Minibinder substitutions against a nucleotidyl transferase domain protein

The target is a polymerase nucleotidyl transferase domain-containing protein from Cyanobacteriota.

Target sequence: MGTPQPEALRREPPAKTLGAGLEAPEIAAALARLRLDPDVQEIRLFGSRARGEARPGSDLDLLLILKGSLTPERERQLRARTRALLLPLLPVDLDLLISDAATTSHWAGSRWHVLGHIHREGVRLDGA

Starting binder sequence: AKRYEADNGSKAYRNKNKFGKVELAFTLKESPDGPEKQLETLSQKGNDAEAYDSDTDKTYKLKFKEDKDDKDDKGTLTIDDKTYNVKPMSR

Predicted starting complex, target first:
């Protein structure tokens, strides 16, 4: 960000923030740290916050996409460390889905599968 | 998540997912001047949990008991064999 010109400041809109109630910078920092987790390929926001319909008390709905194949053990481990990282910081409830890239890609076009819904409405948090 | 602080400085965090299931996370404070360590919940049955500290490779058994509406009992957090009173915290 250099010296601003008279025109409006060129910033990404806070669409990559989590919306009402979740503006604390430590929450954004924790998600940035999670994005750098060696097993995490991508984080998508979904649900009311992704649709721009969230209220301050709305849940935080996240999809984590694993690098490589999902196994029950990898899912449990990622879920546990994600909860350890985020729950101390969140004033709302967390809803956490975990998938892998192949499964997410397979269902991306489906109108019936939750991963298809997330593909259409979700917001990628790793694209900051 | 709703936050509770134990007398020793450890904390419990109570999350309710979209299915109404309660999910617990914990931090541990081993000494008054020491660091607060985030634990990974390995398993949970009701309010009983097993949680892991990756820094020391140590596992703890935790029992979290919230205050009850119909009792004067304060909530408690038991870490292995020691029980501490807890109280809700504001953010």
């Amino acid at each position: 960000m250099g010296t601003p010109q008279p025109e409006a400041l060129r910033r990404e809109p806070p669409a990559k923030t989590l919306g009402a109630g979740l503006e604390a910078p430590e929450i954004a920092a924790a998600l940035a740290r999670l994005r750098l987790d060696p097993d995490v390929q991508e984080i998508r926001l979904f649900g009311s916050r992704a649709r721009g319909e969230a209220r301050p008390g709305s849940d935080l709905d996240l999809l984590l996409i694993l690098k490589g194949s999902l196994t029950p053990e990898r899912e449990r481990q990622l879920r546990a460390r994600t909860r350890a990282l985020l729950l101390p910081l969140l004033p709302v409830d967390l809803d956490l889905l975990i998938s892998d890239a192949a499964t997410t890609s397979h269902w991306a076009g489906s109108r019936w599968h939750v991963l298809g819904h997330i593909h259409r409405e979700g917001v990628r948090l790793d694209g900051a | 998540a709703k936050r509770y602080e134990a007398d020793n400085g450890s904390k419990a965090y109570r999350n309710k997912n979209k299915f109404g299931k309660v999910e617990l996370a914990f931090t541990l404070k081993e000494s008054p001047d020491g660091p607060e360590k985030q634990l990974e919940t390995l398993s949970q049955k009701g309010n009983d949990a097993e949680a892991y500290d990756s820094d020391t490779d140590k596992t703890y058994k935790l029992k979290f008991k919230e205050d009850k509406d119909d009792k004067d009992d304060k909530g408690t957090l038991t870490i292995d064999d020691k029980t501490y009173n807890v109280k809700p915290m504001s953010r």

All structures and binding effects described here come from a structure prediction model, not from laboratory measurement.

Round 1. Within the binder, Ala1Met + Glu40Tyr decreases predicted affinity for the target. Ala1, at the N-terminus, rests against target Leu87 and makes backbone-to-backbone hydrogen bonds with target Leu90 and Val92. Met1 keeps Leu87 and packs on Val92, but its backbone now bonds to target Asp93 instead. On strand 4, Tyr40 keeps the glutamate's contacts with target Ala80 and Arg81 and adds Ala84. The extra packing may not repay the disturbed backbone pairing, though the substitutions are not separated here. The starting design remains the running best.

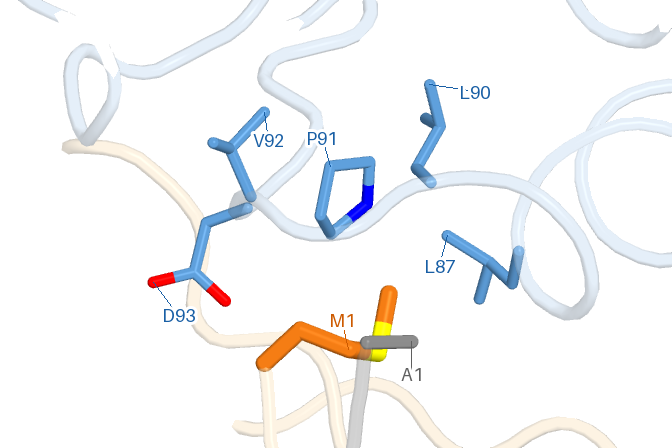
Ala1Met beside target Leu87, Leu90, Val92 and Asp93, with the old side chain in gray, the new one in orange and target residues in blue. These views use one predicted model apiece and draw its polar contacts as dashes; the discussion ignores those that don't recur across predictions.

Round 2. From what the model says, Tyr13Phe + Glu40Tyr likely has little effect on binding. On strand 2, Phe13 covers target Leu87 and Pro88 as the tyrosine does, suggesting that the ring matters more than the hydroxyl. Tyr40 again adds target Ala84, with no net benefit for the pair. Neither is kept.

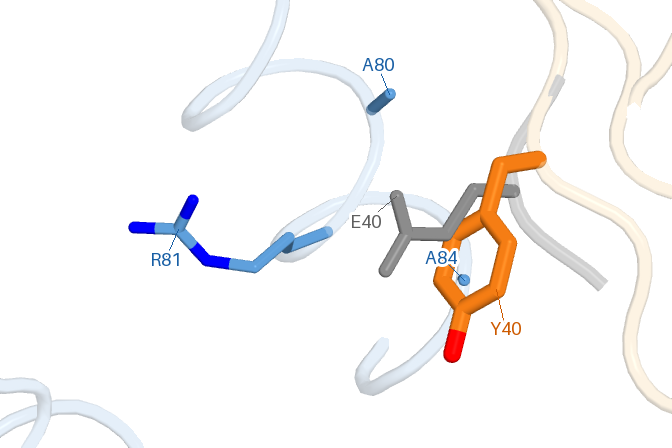
Glu40Tyr with target Ala80, Arg81 and Ala84.

Round 3. As a variant of the running best, Tyr13Ile is predicted to be a much weaker binder. Ile13 still touches target Leu87 but loses Pro88, which binder Arg3 and Gln38 now contact. Binder Ala1, Lys18 and Glu40 also lose contacts. Hydrophobicity alone seems insufficient: a branched side chain probably cannot span the leucine and proline as a flat ring does. Tyr13 stays.

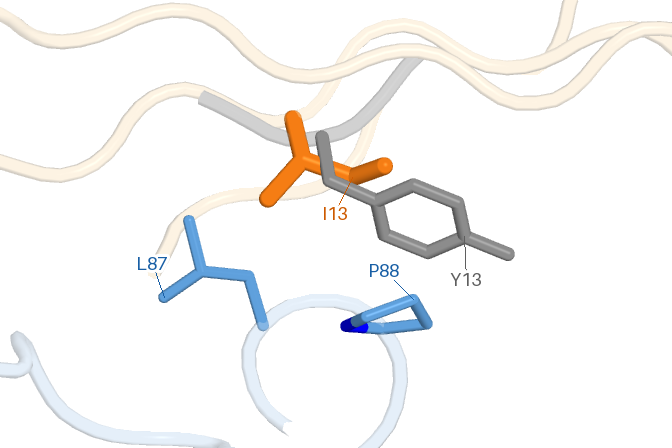
Tyr13Ile with target Leu87 and Pro88.

Round 4. With Ala1Met in place, predicted binding is far weaker than for the running best. The model finds no reliable placement for the binder. As in round 1, a long side chain may interfere with backbone pairing to target Leu90 and Val92, although the contacts do not explain why methionine fares worse alone than with Tyr40. Ala1 stays.

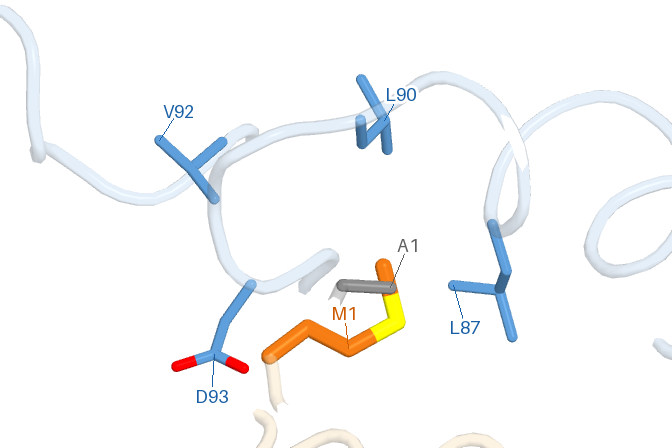
Ala1Met with target Leu87, Leu90, Val92 and Asp93.

Round 5. Honestly, the Asn15Ser + Lys16Tyr + Glu23Asp mutant looks like a large step backward in the prediction. In the running best, Asn15 on strand 2 lies against target Leu87, Asp93 and Leu94 and hydrogen bonds to the Leu94 backbone. The backbone of Lys16 bonds to target Asp93, and Glu23 on strand 3 forms a salt bridge with target Arg83. Serine may be too short to replace the asparagine, but the variant's pose is too uncertain to show which substitution is responsible. All are discarded.

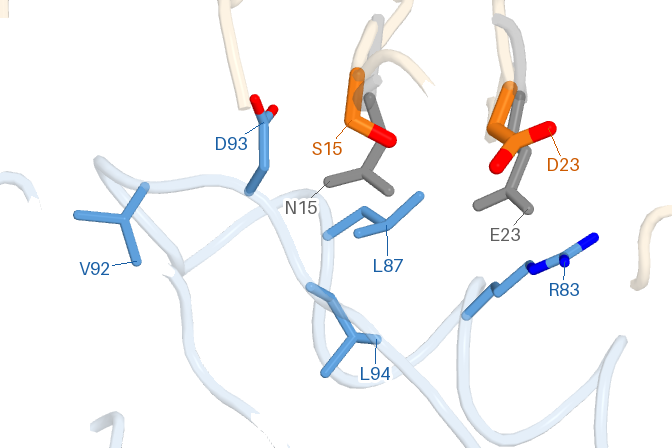
Asn15Ser and Glu23Asp laid onto the earlier design's pose, with target Arg83, Leu87, Asp93 and Leu94.

Round 6. The Tyr13Phe + Gln38Leu change sharply decreases the binder's predicted affinity. Phe13 retains target Leu87 and Pro88. Loop residue Gln38 only grazes target Ala84, Leu85 and Pro88, whereas Leu38 settles against Ala84. The backbone of binder Leu24 gains a bond to target Arg83, but Lys18 loses its bond to target Asp95 and Glu40 leaves target Arg81. Since Phe13 is tolerated in round 2, the leucine is the likelier cause, perhaps by shifting how the binder sits. The pair is dropped.

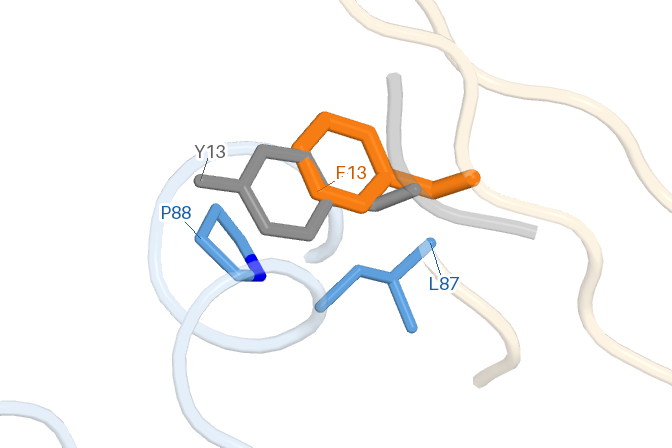
Tyr13Phe with target Leu87 and Pro88.

Round 7. According to the model, Asn17Gln + Glu40Met likely diminishes binding greatly. Asn17 on strand 2 has only marginal contact with target Leu94 and Asp95, while Glu40 lies against target Ala80 and Arg81. Methionine removes a negative charge near that arginine, but so does tyrosine in round 2 without such a loss. With no dependable pose, the cause remains open, and the running best is unchanged.

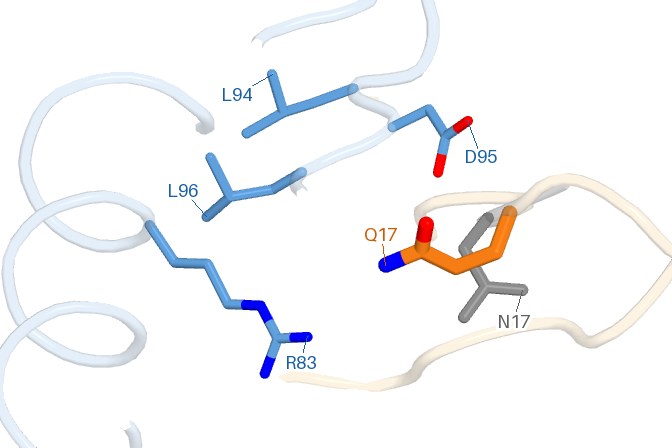
Asn17Gln with target Arg83, Leu94, Asp95 and Leu96.

Round 8. Lys16Arg + Glu23Val + Ala25Gln is a much weaker predicted binder than the running best. The model cannot dock it with confidence. Arginine preserves the charge at position 16, but Val23 cannot form the salt bridge with target Arg83. Gln25 puts a longer, polar side chain on strand 3 where alanine fits against target Leu87. Lost charge pairing and crowding are both plausible causes. None is kept.

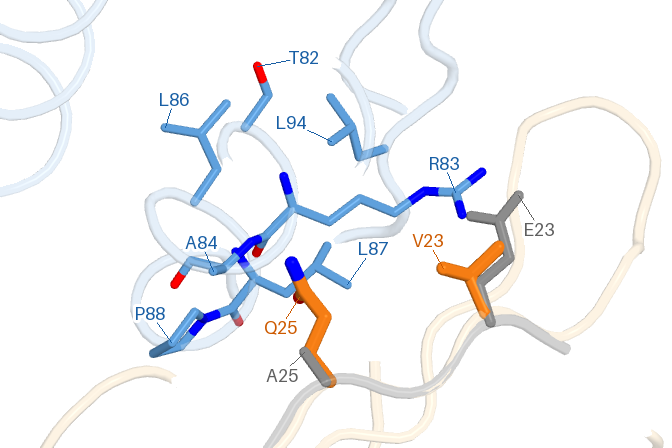
Glu23Val and Ala25Gln laid onto the earlier design's pose, with target Arg83, Ala84, Leu87 and Leu94.

Round 9. With Tyr13Phe + Thr27Val in place, modelled binding is stronger than for the running best. Phe13 holds target Leu87 and Pro88 as before. Thr27 on strand 3 has no consistent target contact, but Val27 packs against Pro88, and binder Gln38 gains a hydrogen bond to the backbone of target Ala84. Valine replaces threonine's hydroxyl with a methyl group, which should suit the nonpolar proline ring, though it is not tested alone. Both substitutions enter the running best.

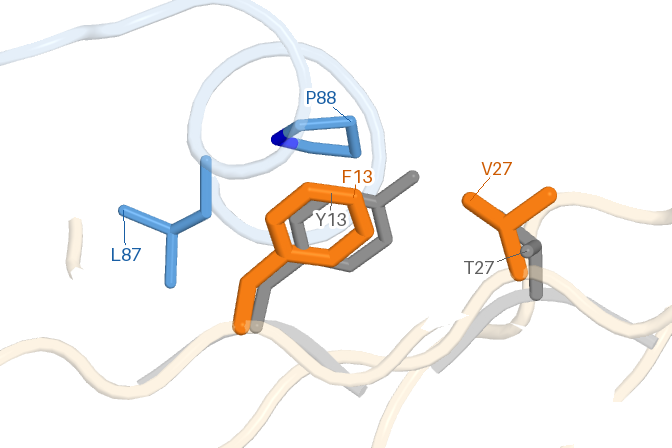
Tyr13Phe and Thr27Val with target Leu87 and Pro88.

Round 10. The Leu39Met + Glu40Arg mutant looks like a step backward in the model. Loop position 39 only brushes target Ala84 with either side chain. Arg40 loses the glutamate's contact with target Ala80 and brings a positive charge close to target Arg81. Repulsion is a reasonable explanation, despite new packing of binder Gln38 on Ala84. Neither substitution is carried forward.

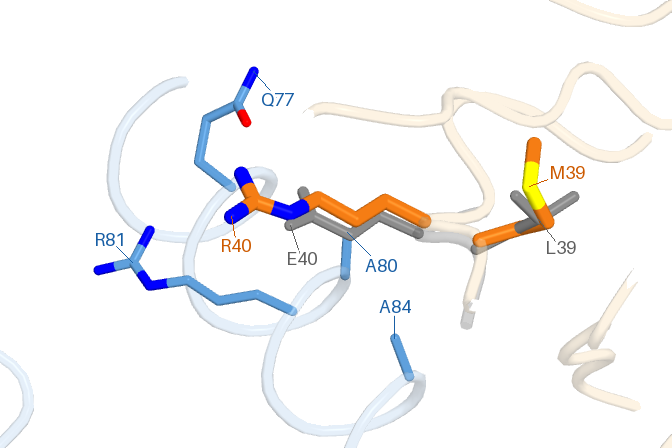
Leu39Met and Glu40Arg with target Gln77, Ala80, Arg81 and Ala84.

Round 11. Within the binder, Arg14Val + Asn15Tyr + Ala25Ser greatly decreases predicted affinity. No trustworthy pose emerges. Arg14 on strand 2 scarcely reaches target Asp93, but the other positions both contact target Leu87. Tyrosine is probably too bulky to reproduce the Asn15 bond to the target Leu94 backbone, and Ser25 brings a hydroxyl to a nonpolar contact. Their effects cannot be separated, and all are dropped.

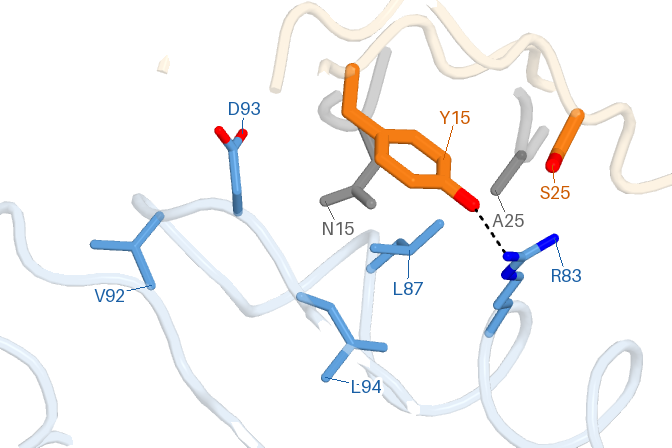
Asn15Tyr and Ala25Ser with target Arg83, Leu87, Asp93 and Leu94.

Round 12. The model indicates that Lys16Leu + Glu23Tyr likely weakens binding a great deal. It again leaves the binder's placement unresolved. Leucine could in principle keep the backbone bond from position 16 to target Asp93, but it removes a positive charge near that acid. Tyrosine, like valine in round 8, removes the negative partner of target Arg83. Either loss could matter, and the running best stands.

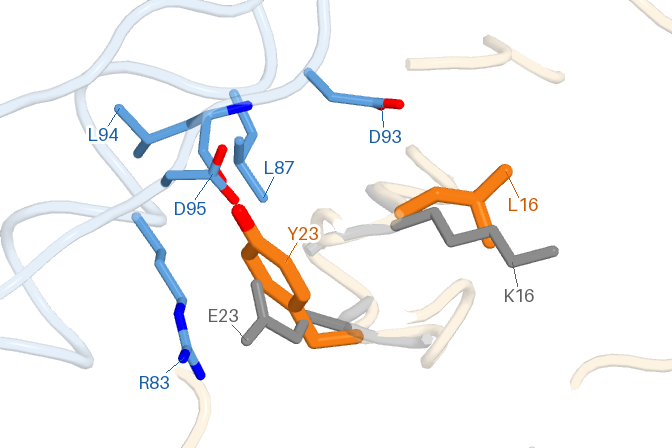
Lys16Leu and Glu23Tyr laid onto the earlier design's pose, with target Arg83, Asp93, Leu94 and Asp95.

Round 13. As a variant of the running best, Gln38Asn is a stronger predicted binder. Both amides hydrogen bond to the backbone of target Ala84, so the contacts alone do not explain the gain. The shorter asparagine may make that bond with less flexibility to give up. A preference for a compact polar group would also fit the result with leucine in round 6. Asn38 joins the running best.

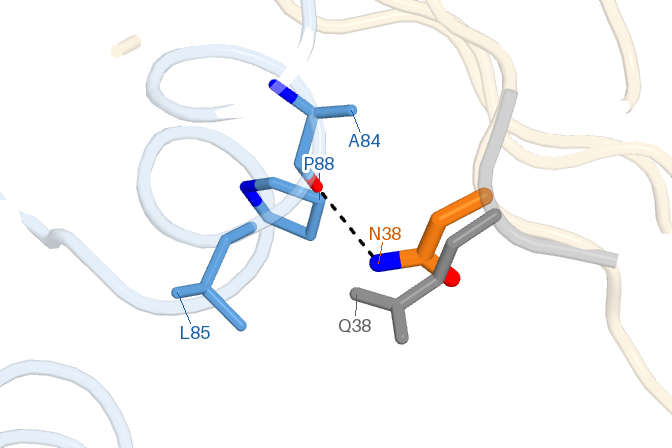
Gln38Asn with target Ala84, Leu85 and Pro88.

Round 14. With Lys16Met + Leu39Lys + Glu40Gln in place, binding is expected to be far weaker than for the running best. There is no credible pose to inspect. Met16 removes the positive charge near target Asp93, while Lys39 and Gln40 make the segment facing target Ala80, Arg81 and Ala84 more positive. That may be unfavorable beside an arginine-rich helix. All are discarded.

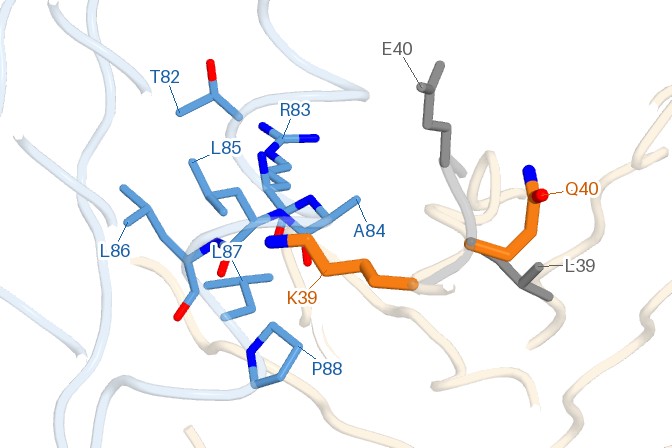
Leu39Lys and Glu40Gln laid onto the earlier design's pose, with target Arg83, Ala84, Leu85 and Leu87.

Round 15. Honestly, the Glu40Tyr mutant looks like a setback for predicted binding. Tyr40 keeps target Arg81 and reaches Ala84, but here it gives up Ala80. Tested alone, the ring seems a poor exchange for an acid near the arginine. The even result in round 2 suggests that the cost depends on the rest of the binder. Glu40 stays.

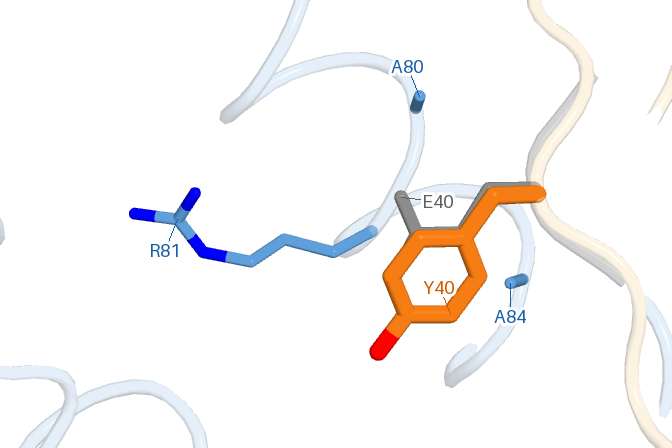
Glu40Tyr with target Ala80, Arg81 and Ala84.

Round 16. The Arg3Glu + Phe13Tyr + Glu23Asp change increases the binder's predicted affinity. On strand 1, Glu3 gives up the arginine's hydrogen bond to the backbone of target Leu89 and makes no lasting contact. Tyr13, restored, covers target Leu87 and Pro88, and Asp23 preserves the salt bridge with target Arg83. Elsewhere, binder Lys18 recovers its backbone bond to target Asp95, and binder Arg91 gains bonds to the backbones of target Leu87 and Pro88. Removing Arg3 may make room for Arg91, but no substitution can be credited individually. Aspartate is evidently tolerated, which points toward Ser15 or Tyr16 in round 5. All three substitutions are carried forward.

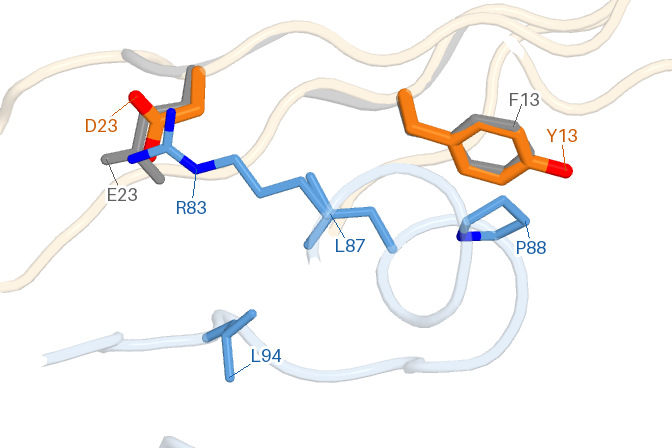
Phe13Tyr and Glu23Asp with target Arg83, Leu87, Pro88 and Leu94.

Round 17. From what the model says, Asn17Gly + Glu40Arg likely diminishes binding severely. The complex has no well-defined pose. Arg40 would again sit near target Arg81, and glycine may loosen strand 2 beside target Leu94 and Asp95. The loss exceeds that in round 10, hinting that position 17 matters despite its light contact. Neither is kept.

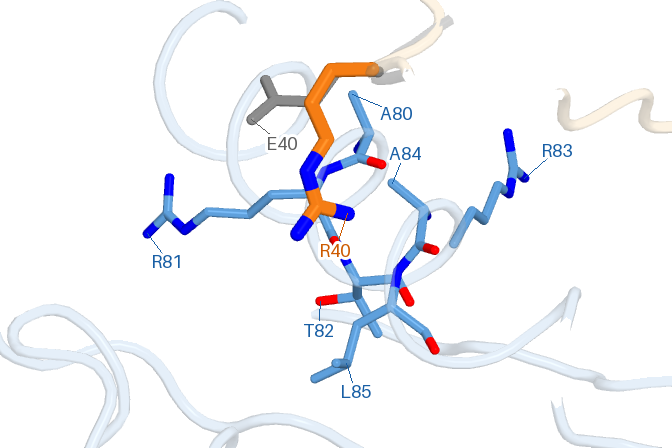
Glu40Arg laid onto the earlier design's pose, with target Ala80, Arg81, Arg83 and Ala84.

The overall best is the round 16 design, which differs from the start by Arg3Glu + Glu23Asp + Thr27Val + Gln38Asn. It is predicted to bind far better than the starting design, with a confidently modelled interface.

Final binder sequence: AKEYEADNGSKAYRNKNKFGKVDLAFVLKESPDGPEKNLETLSQKGNDAEAYDSDTDKTYKLKFKEDKDDKDDKGTLTIDDKTYNVKPMSR

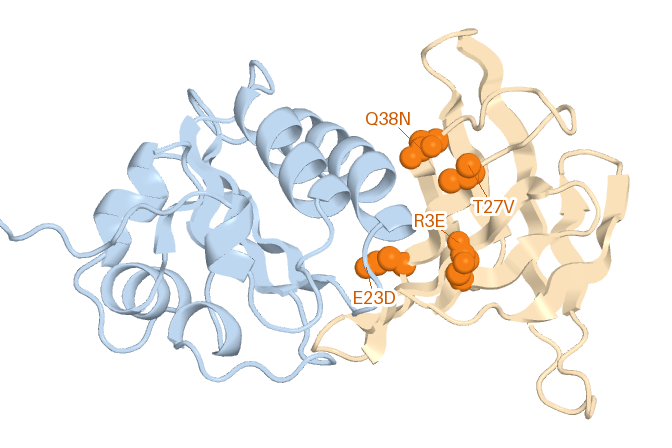
The whole final complex, with the target in pale blue, the binder in pale orange and side chains that differ from the start as orange spheres.

Against this target, the predictions favor nonpolar cover for target Leu87 and Pro88: an aromatic ring at binder position 13, alanine at 1 and 25, and valine at 27. They favor acids facing the helix arginines, with Asp or Glu at binder position 23 for target Arg83 and Glu40 beside target Arg81. A short amide at binder position 38 suits the backbone of target Ala84.

Along the following target loop and strand, the favored design relies on hydrogen bonds involving backbone atoms. Binder Ala1 pairs with Leu90 and Val92, Asn15 with Leu94, Lys16 with Asp93, and Lys18 with Asp95, while binder Arg91 reaches the backbone at Leu87, Pro88 and Leu90.

The predictions most directly disfavor Met1, Ile13 and Tyr40. Evidence from combined substitutions also argues against Arg40, Leu38, losing the acid at 23 and enlarging Ala25. Every variant that alters binder Asn15, Lys16 or Asn17 loses a reliable pose, so that stretch is best preserved, although none of those substitutions is tested alone.